Reshaping a minibinder against a bacterial integrase

The starting design is an 83-residue minibinder that lays a short strand alongside a strand of its target, an integrase from Gammaproteobacteria (possibly a single domain of it). Nothing here is measured: structures and outcomes alike are computed predictions.

Target: MAVNLTETAIRALKAKKTSFYVWSNSSQRGTGRLGVKVQSSGSKIFYFRYYVEKGKKERFIQLGIWPEMKLATANELAKKYGAWLIEGKDPQAELERQQFAEQQRIQLHQSQGSLKH

Starting design: SRVRRRVEEELARVADDPEALAEIRAYGEAALGVEPGLSVQPSFDDIEDPRVRARVRAVIRQFWDPDGQVSREAAEAMVELAQ

Folding the sequences together gives this model.
């Protein structure tokens, strides 16, 4: 049976001198996992972990800071990224493409006033 | 126990490295402290010394399945023996 993170479980996590991750247990392989990184400072950050190269290479995507980011939001992101994995898409590459496209759009806006002055 | 002896063997490989032992002990403590069914993973990237990081990773991977948890017996042995 899959064991999901809960707000109560996240709140109960205690910082240690060394940072660590706590991952939910997913019943479906290859769809990645939602987790929380507990930093030594006490900060708690949502992450999504998945594998590429047939399980040989581990990848992490930072989602947002708890409790500012709600668990429901983090779950929705993890679900979206898992769906990309099922489609054969790499979530990190998809996000990088989105970030690059947004950066290009911003640069184009700023450079529209590029005057010969 | 068989698991305990295996942990002892792996820790002997890093017995000369107090920082590695401290990291392995901390991992065992964290693993014992979470609810059953959740898994704990060290943040290897937060170990700044790349030699310590590599040695800690090598030890822990002997007992850690990315899709599961280190056994409670292994975690207890890590806490007990990584002094």
């Amino acid at each position: 049976m899959a064991v999901n993170l809960t707000e109560t479980a996240i709140r109960a996590l205690k910082a240690k001198k060394t940072s660590f991750y706590v991952w939910s247990n997913s019943s479906q392989r290859g769809t990645g996992r939602l987790g929380v990184k507990v930093q030594s400072s006490g900060s708690k950050i949502f992450y999504f972990r998945y594998y590429v190269e047939k399980g040989k290479k581990e990848r992490f995507i930072q989602l947002g800071i708890w409790p500012e980011m709600k668990l429901a939001t983090a779950n929705e992101l993890a679900k979206k990224y898992g769906a990309w994995l099922i489609e054969g898409k790499d979530p990190q590459a998809e996000l990088e493409r989105q970030q690059f496209a947004e950066q290009q759009r911003i640069q184009l806006h700023q450079s529209q006033g590029s005057l010969k002055h | 126990s068989r698991v305990r002896r295996r942990v002892e063997e792996e820790l002997a490989r890093v017995a000369d490295d107090p920082e590695a032992l401290a990291e392995i002990r901390a991992y065992g403590e964290a693993a014992l402290g979470v609810e059953p069914g959740l898994s704990v993973q060290p943040s290897f990237d937060d170990i700044e010394d790349p030699r310590v990081r590599a040695r800690v990773r090598a030890v822990i991977r002997q007992f850690w399945d990315p899709d599961g948890q280190v056994s409670r017996e292994a975690a207890e042995a890590m806490v007990e023996l990584a002094q």

Binder S39, Q41 and S43 pair backbone to backbone with target W23, Y21 and S19. The binder's second helix lies against target T18 and F20, and a later loop reaches target R33 and R49. Each round alters the working design, the best so far, and only improvements carry forward.

1. A30D changes a binder helix alanine that rests on target F20. Following this swap, the binder is predicted to bind more weakly. The aspartate forms a salt bridge with target K16 but leaves F20, suggesting that the charge pair is a poor trade for nonpolar contact with the ring.

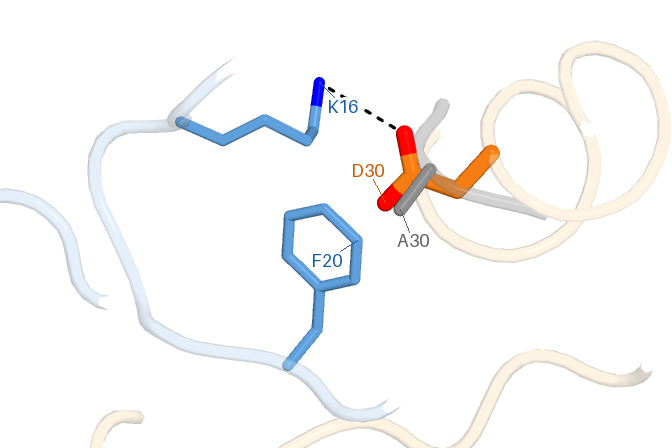
A30D near target K16 and F20, with the old side chain gray, the new one orange and target residues blue. The close-ups each come from a single predicted structure, whose polar contacts are dashed; the text counts only contacts that most of the models share.

2. L38V shortens a binder loop leucine nestled against target V3, L5 and V22. In the modelled complex, this is a strongly affinity-reducing change. No reliable pose emerges. Valine is still hydrophobic, but probably lacks the reach to fill this patch.

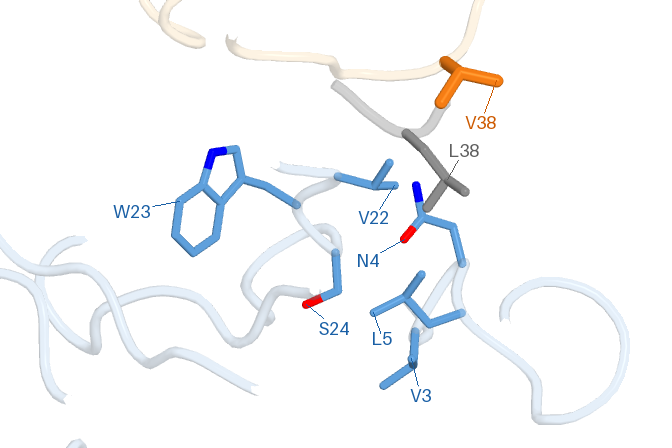
L38V among target V3, L5 and V22.

3. S39L replaces a binder strand serine that pairs with target W23 through its backbone. The short version: likely better binding. Leucine keeps the pairing and adds side-chain contact with target W23, N25 and R33, plausibly covering surface that serine leaves open. S39L enters the working design.

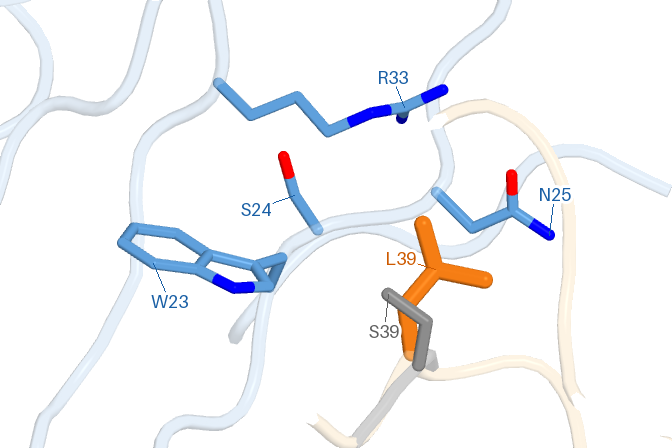
S39L beside target W23, N25 and R33.

4. Q41A trims a binder glutamine that pairs with target Y21 and hydrogen-bonds to target W23, R49 and E58. Our model estimates that this greatly diminishes binding. Only the backbone pairing survives at this position, and binder P66 loses contacts too. The amide, able to both donate and accept hydrogen bonds, appears to be an anchor.

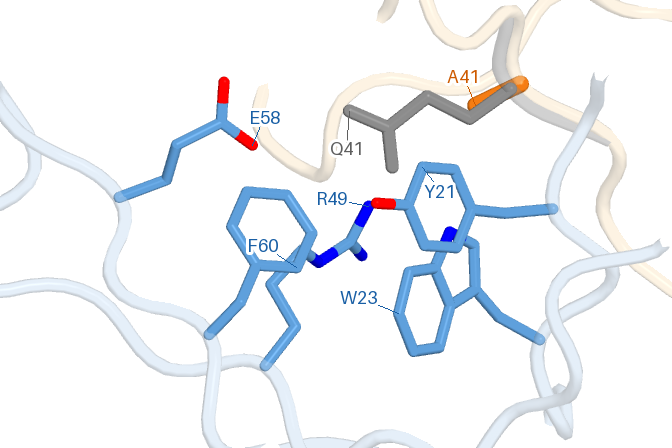
Q41A with target Y21, W23, R49 and E58.

5. V34F+L38A+L39F+Q41L alters binder V34, which touches target L13 and V22, along with L38 on the hydrophobic patch and both strand residues contacting target W23. Following these swaps, predicted binding is far weaker. The binder has no dependable placement. Shrinking L38 and removing the Q41 amide are likely contributors, though neither is isolated here.

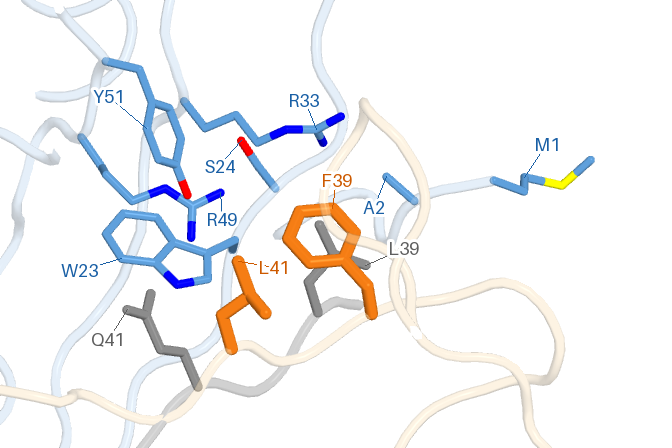
L39F and Q41L near target W23, R33 and R49.

6. V34F+S43F+W64M+D67S changes four binder loop residues. V34 meets target L13 and V22, S43 meets target S19 and Y21, W64 grazes target R49, Y51 and E58, and D67 forms a salt bridge with target R33. The combination is computed to reduce affinity sharply. With no trustworthy pose, the loss cannot be traced to one swap.

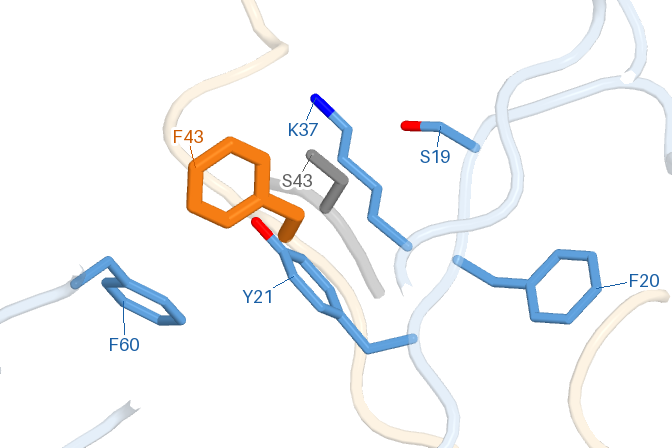
S43F beside target S19, F20 and Y21.

7. Q41N shortens by one carbon the binder side chain that bonds to target W23, R49 and E58. In short: likely much worse binding. The model cannot place the binder with confidence. An amide alone seems insufficient, presumably because it needs glutamine's length to reach its partners.

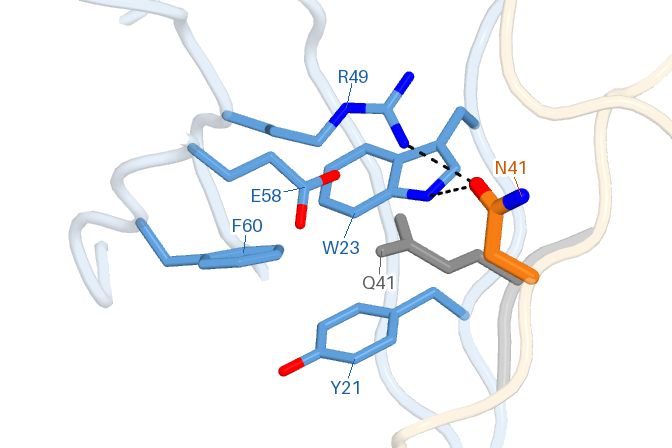
Q41N with target W23, R49 and E58.

8. D46Y replaces a binder loop aspartate that hydrogen-bonds to target S19 and forms a salt bridge with target K37. Our model estimates a large drop in binding. Tyrosine leans on target T18 and S19 but makes neither polar interaction, and binder E23 and P66 also lose contacts. A small polar group probably suits this spot better.

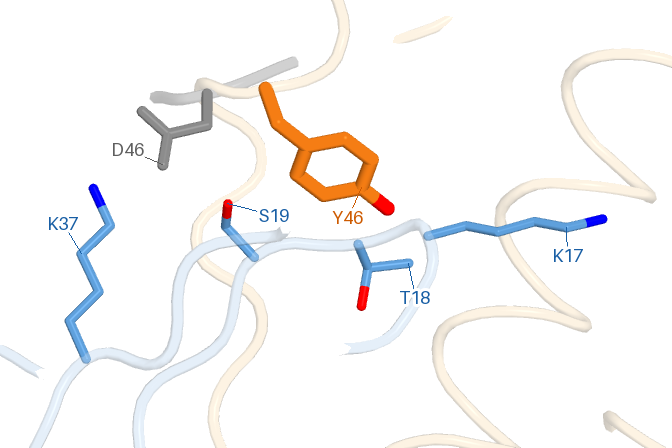
D46Y near target T18, S19 and K37.

9. A30D returns, again replacing the binder alanine on target F20, now with S39L present. Following the swap, the binder is expected to bind far more weakly. This time no convincing pose appears. A charge beside the aromatic ring may again be the trouble, though the contacts do not explain the larger penalty.

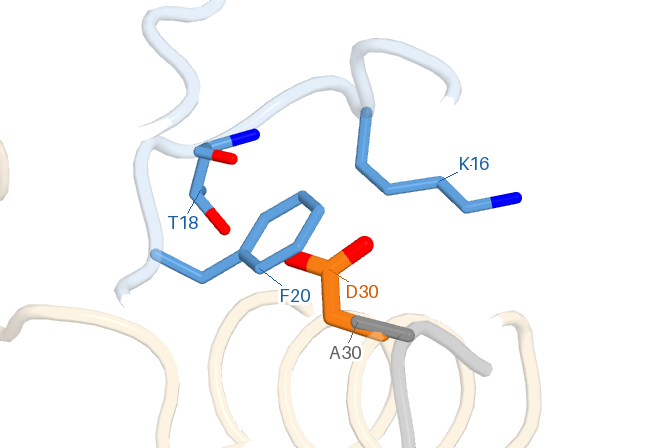
A30D laid onto the earlier design's pose, with target K16, T18 and F20.

10. P42F changes a binder strand proline that only brushes target S19, F20 and Y21. For the modelled complex, this is an affinity-reducing change. Phenylalanine reaches target T18, but binder E23 leaves that residue and binder D46 loses its salt bridge. Such shifts may outweigh the new contact.

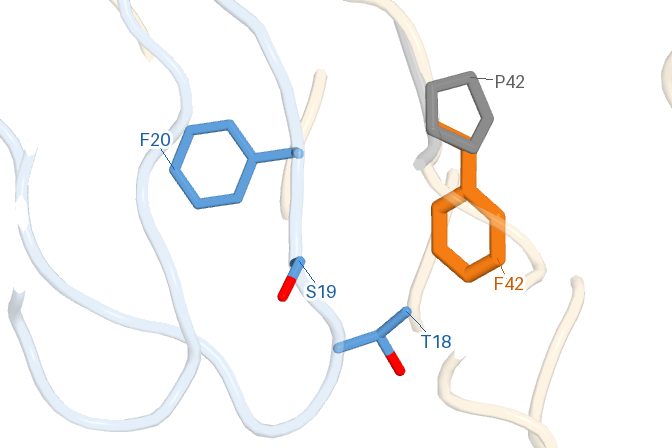
P42F beside target T18, S19 and F20.

11. P66L replaces a binder loop proline that sits against target Y51 and bonds through its backbone to target R49. The short version: likely worse binding. Leucine loses both contacts and merely skims target R29. Proline's rigid ring may help hold this loop against the target.

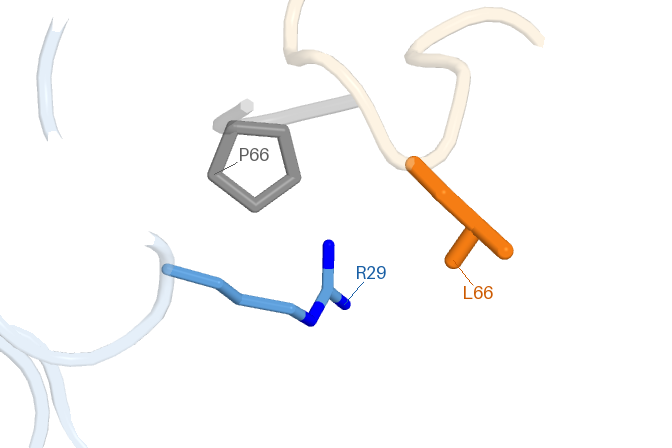
P66L near target R29, with the old binder laid onto the new pose.

12. A30F+V34L+G37V+L39R enlarges four binder residues. A30 touches target F20, V34 touches target L13 and V22, the G37 backbone bonds to target N25, and L39 covers target W23, N25 and R33. Our model estimates greatly diminished binding. No clear pose remains. Crowding, or a positive charge beside target R33, could be responsible.

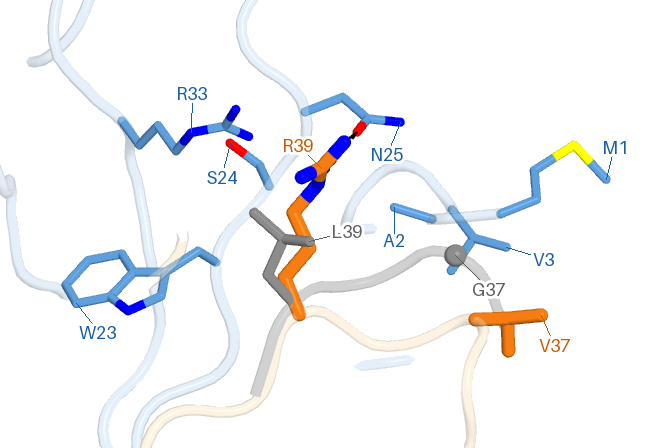
L39R and G37V near target W23, N25 and R33.

13. A22E+E23Y+A26S+P42Y changes three binder helix positions and the strand proline. E23 rests on target T18, A26 and P42 make only glancing contact, and A22 has no steady partner. Following these swaps, the binder is predicted to bind more strongly. E22 forms a salt bridge with target K17, S26 bonds to that lysine's backbone, Y23 lies against target K17 and T18, and Y42 also meets T18. Fuller engagement of this target loop probably helps, but no single swap can take the credit. All four join the working design.

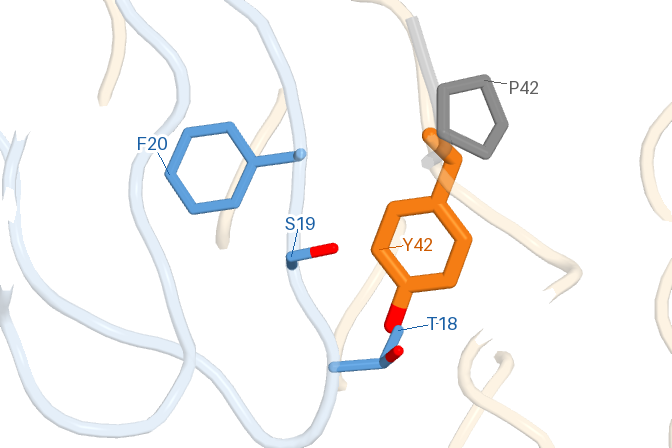
P42Y beside target T18, S19 and F20.

14. E29Q neutralizes a binder helix glutamate lying against target K16. In the computed complex, this reduces affinity. Glutamine holds no lasting contact. Since the two side chains are similar in size, attraction to the lysine is the likely difference.

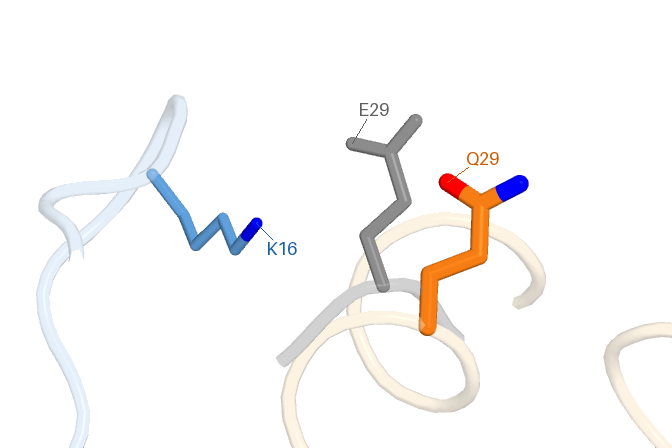
E29Q next to target K16.

15. Y42G removes the binder strand tyrosine that touches target T18. In brief: likely worse binding. Glycine scarcely reaches target S19 and F20. Lost packing or a floppier strand could explain it, though round 10 shows that an aromatic ring here is no guarantee of a gain.

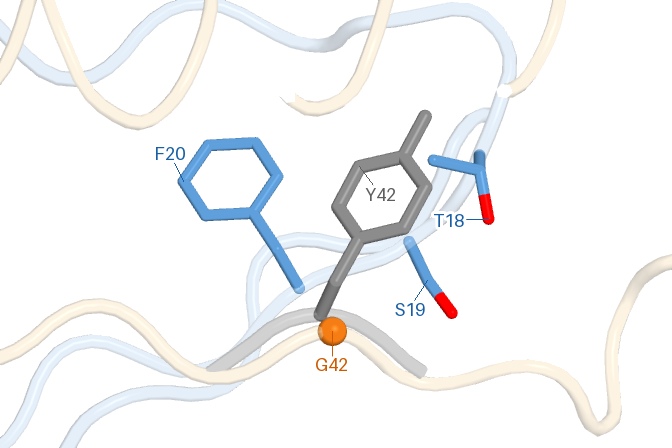
Y42G with target T18, S19 and F20.

16. Q41L+Y42F+S43N+D46N alters the binder glutamine bonded to target W23, R49 and E58, plus three residues contacting target T18 and S19. Our model estimates that binding falls steeply. The binder's position becomes uncertain. Losing Q41 fits the earlier rounds, but the other swaps may contribute.

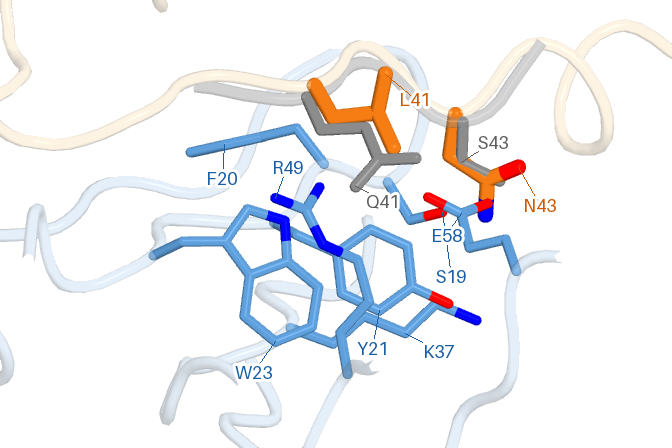
Q41L and S43N laid onto the earlier design's pose, with target S19, Y21, W23, R49 and E58.

17. Y27M replaces a binder helix tyrosine that has no consistent target contact. Following this swap, predicted binding is stronger. Methionine only grazes target T18. Binder I47 now meets T18 and binder D67 gains a salt bridge with target R33, while binder Y42 and S43 lose their T18 contacts. The benefit may be indirect, as the contacts offer no clear cause. Y27M is kept.

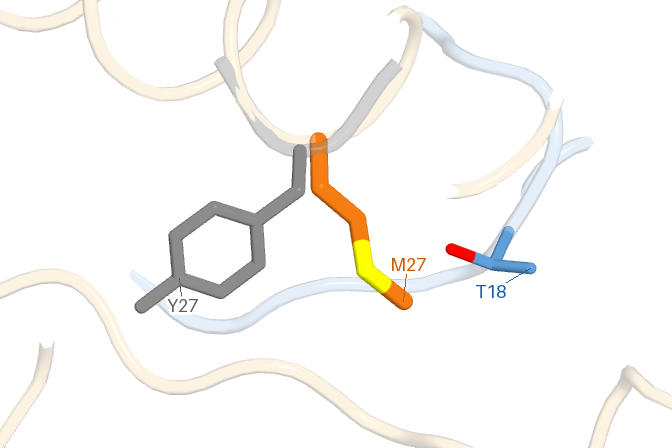
Y27M near target T18.

The best design overall carries A22E+E23Y+A26S+Y27M+S39L+P42Y. It is predicted to bind far better than the starting design, with a confidently modelled interface.

Final design: SRVRRRVEEELARVADDPEALEYIRSMGEAALGVEPGLLVQYSFDDIEDPRVRARVRAVIRQFWDPDGQVSREAAEAMVELAQ

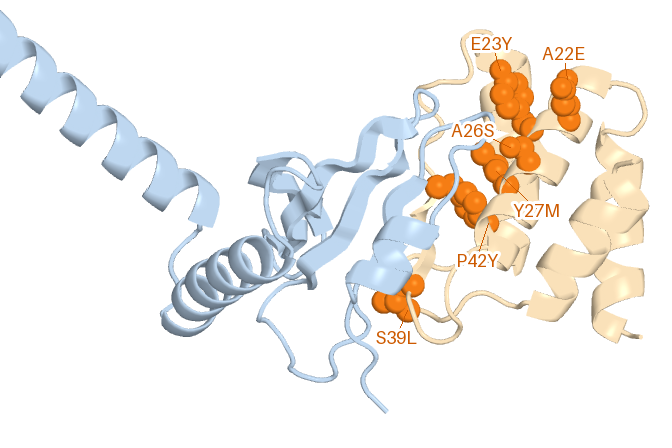
The final complex, with the target pale blue, the binder pale orange and side chains that differ from the start as orange spheres.

For this target, the predictions favor a binder whose backbone pairs with target S19, Y21 and W23. Around that pairing they favor glutamine at binder position 41 for hydrogen bonds to target W23, R49 and E58, leucine at 38 for the target's V3, L5 and V22 patch, and leucine at 39 against target W23.

On the binder helix, they favor alanine at 30 against target F20, glutamate at 29 beside target K16, and methionine over tyrosine at 27. Binder E22, Y23, S26 and Y42 are supported as a group near target K17 and T18. In the binder loops, aspartate at 46 and proline at 66 are worth keeping.

The predictions argue against shortening binder residues 38 or 41, placing an acid at 30, neutralizing 29, putting glycine at 42, or trading the polar contacts at 46 for aromatic bulk.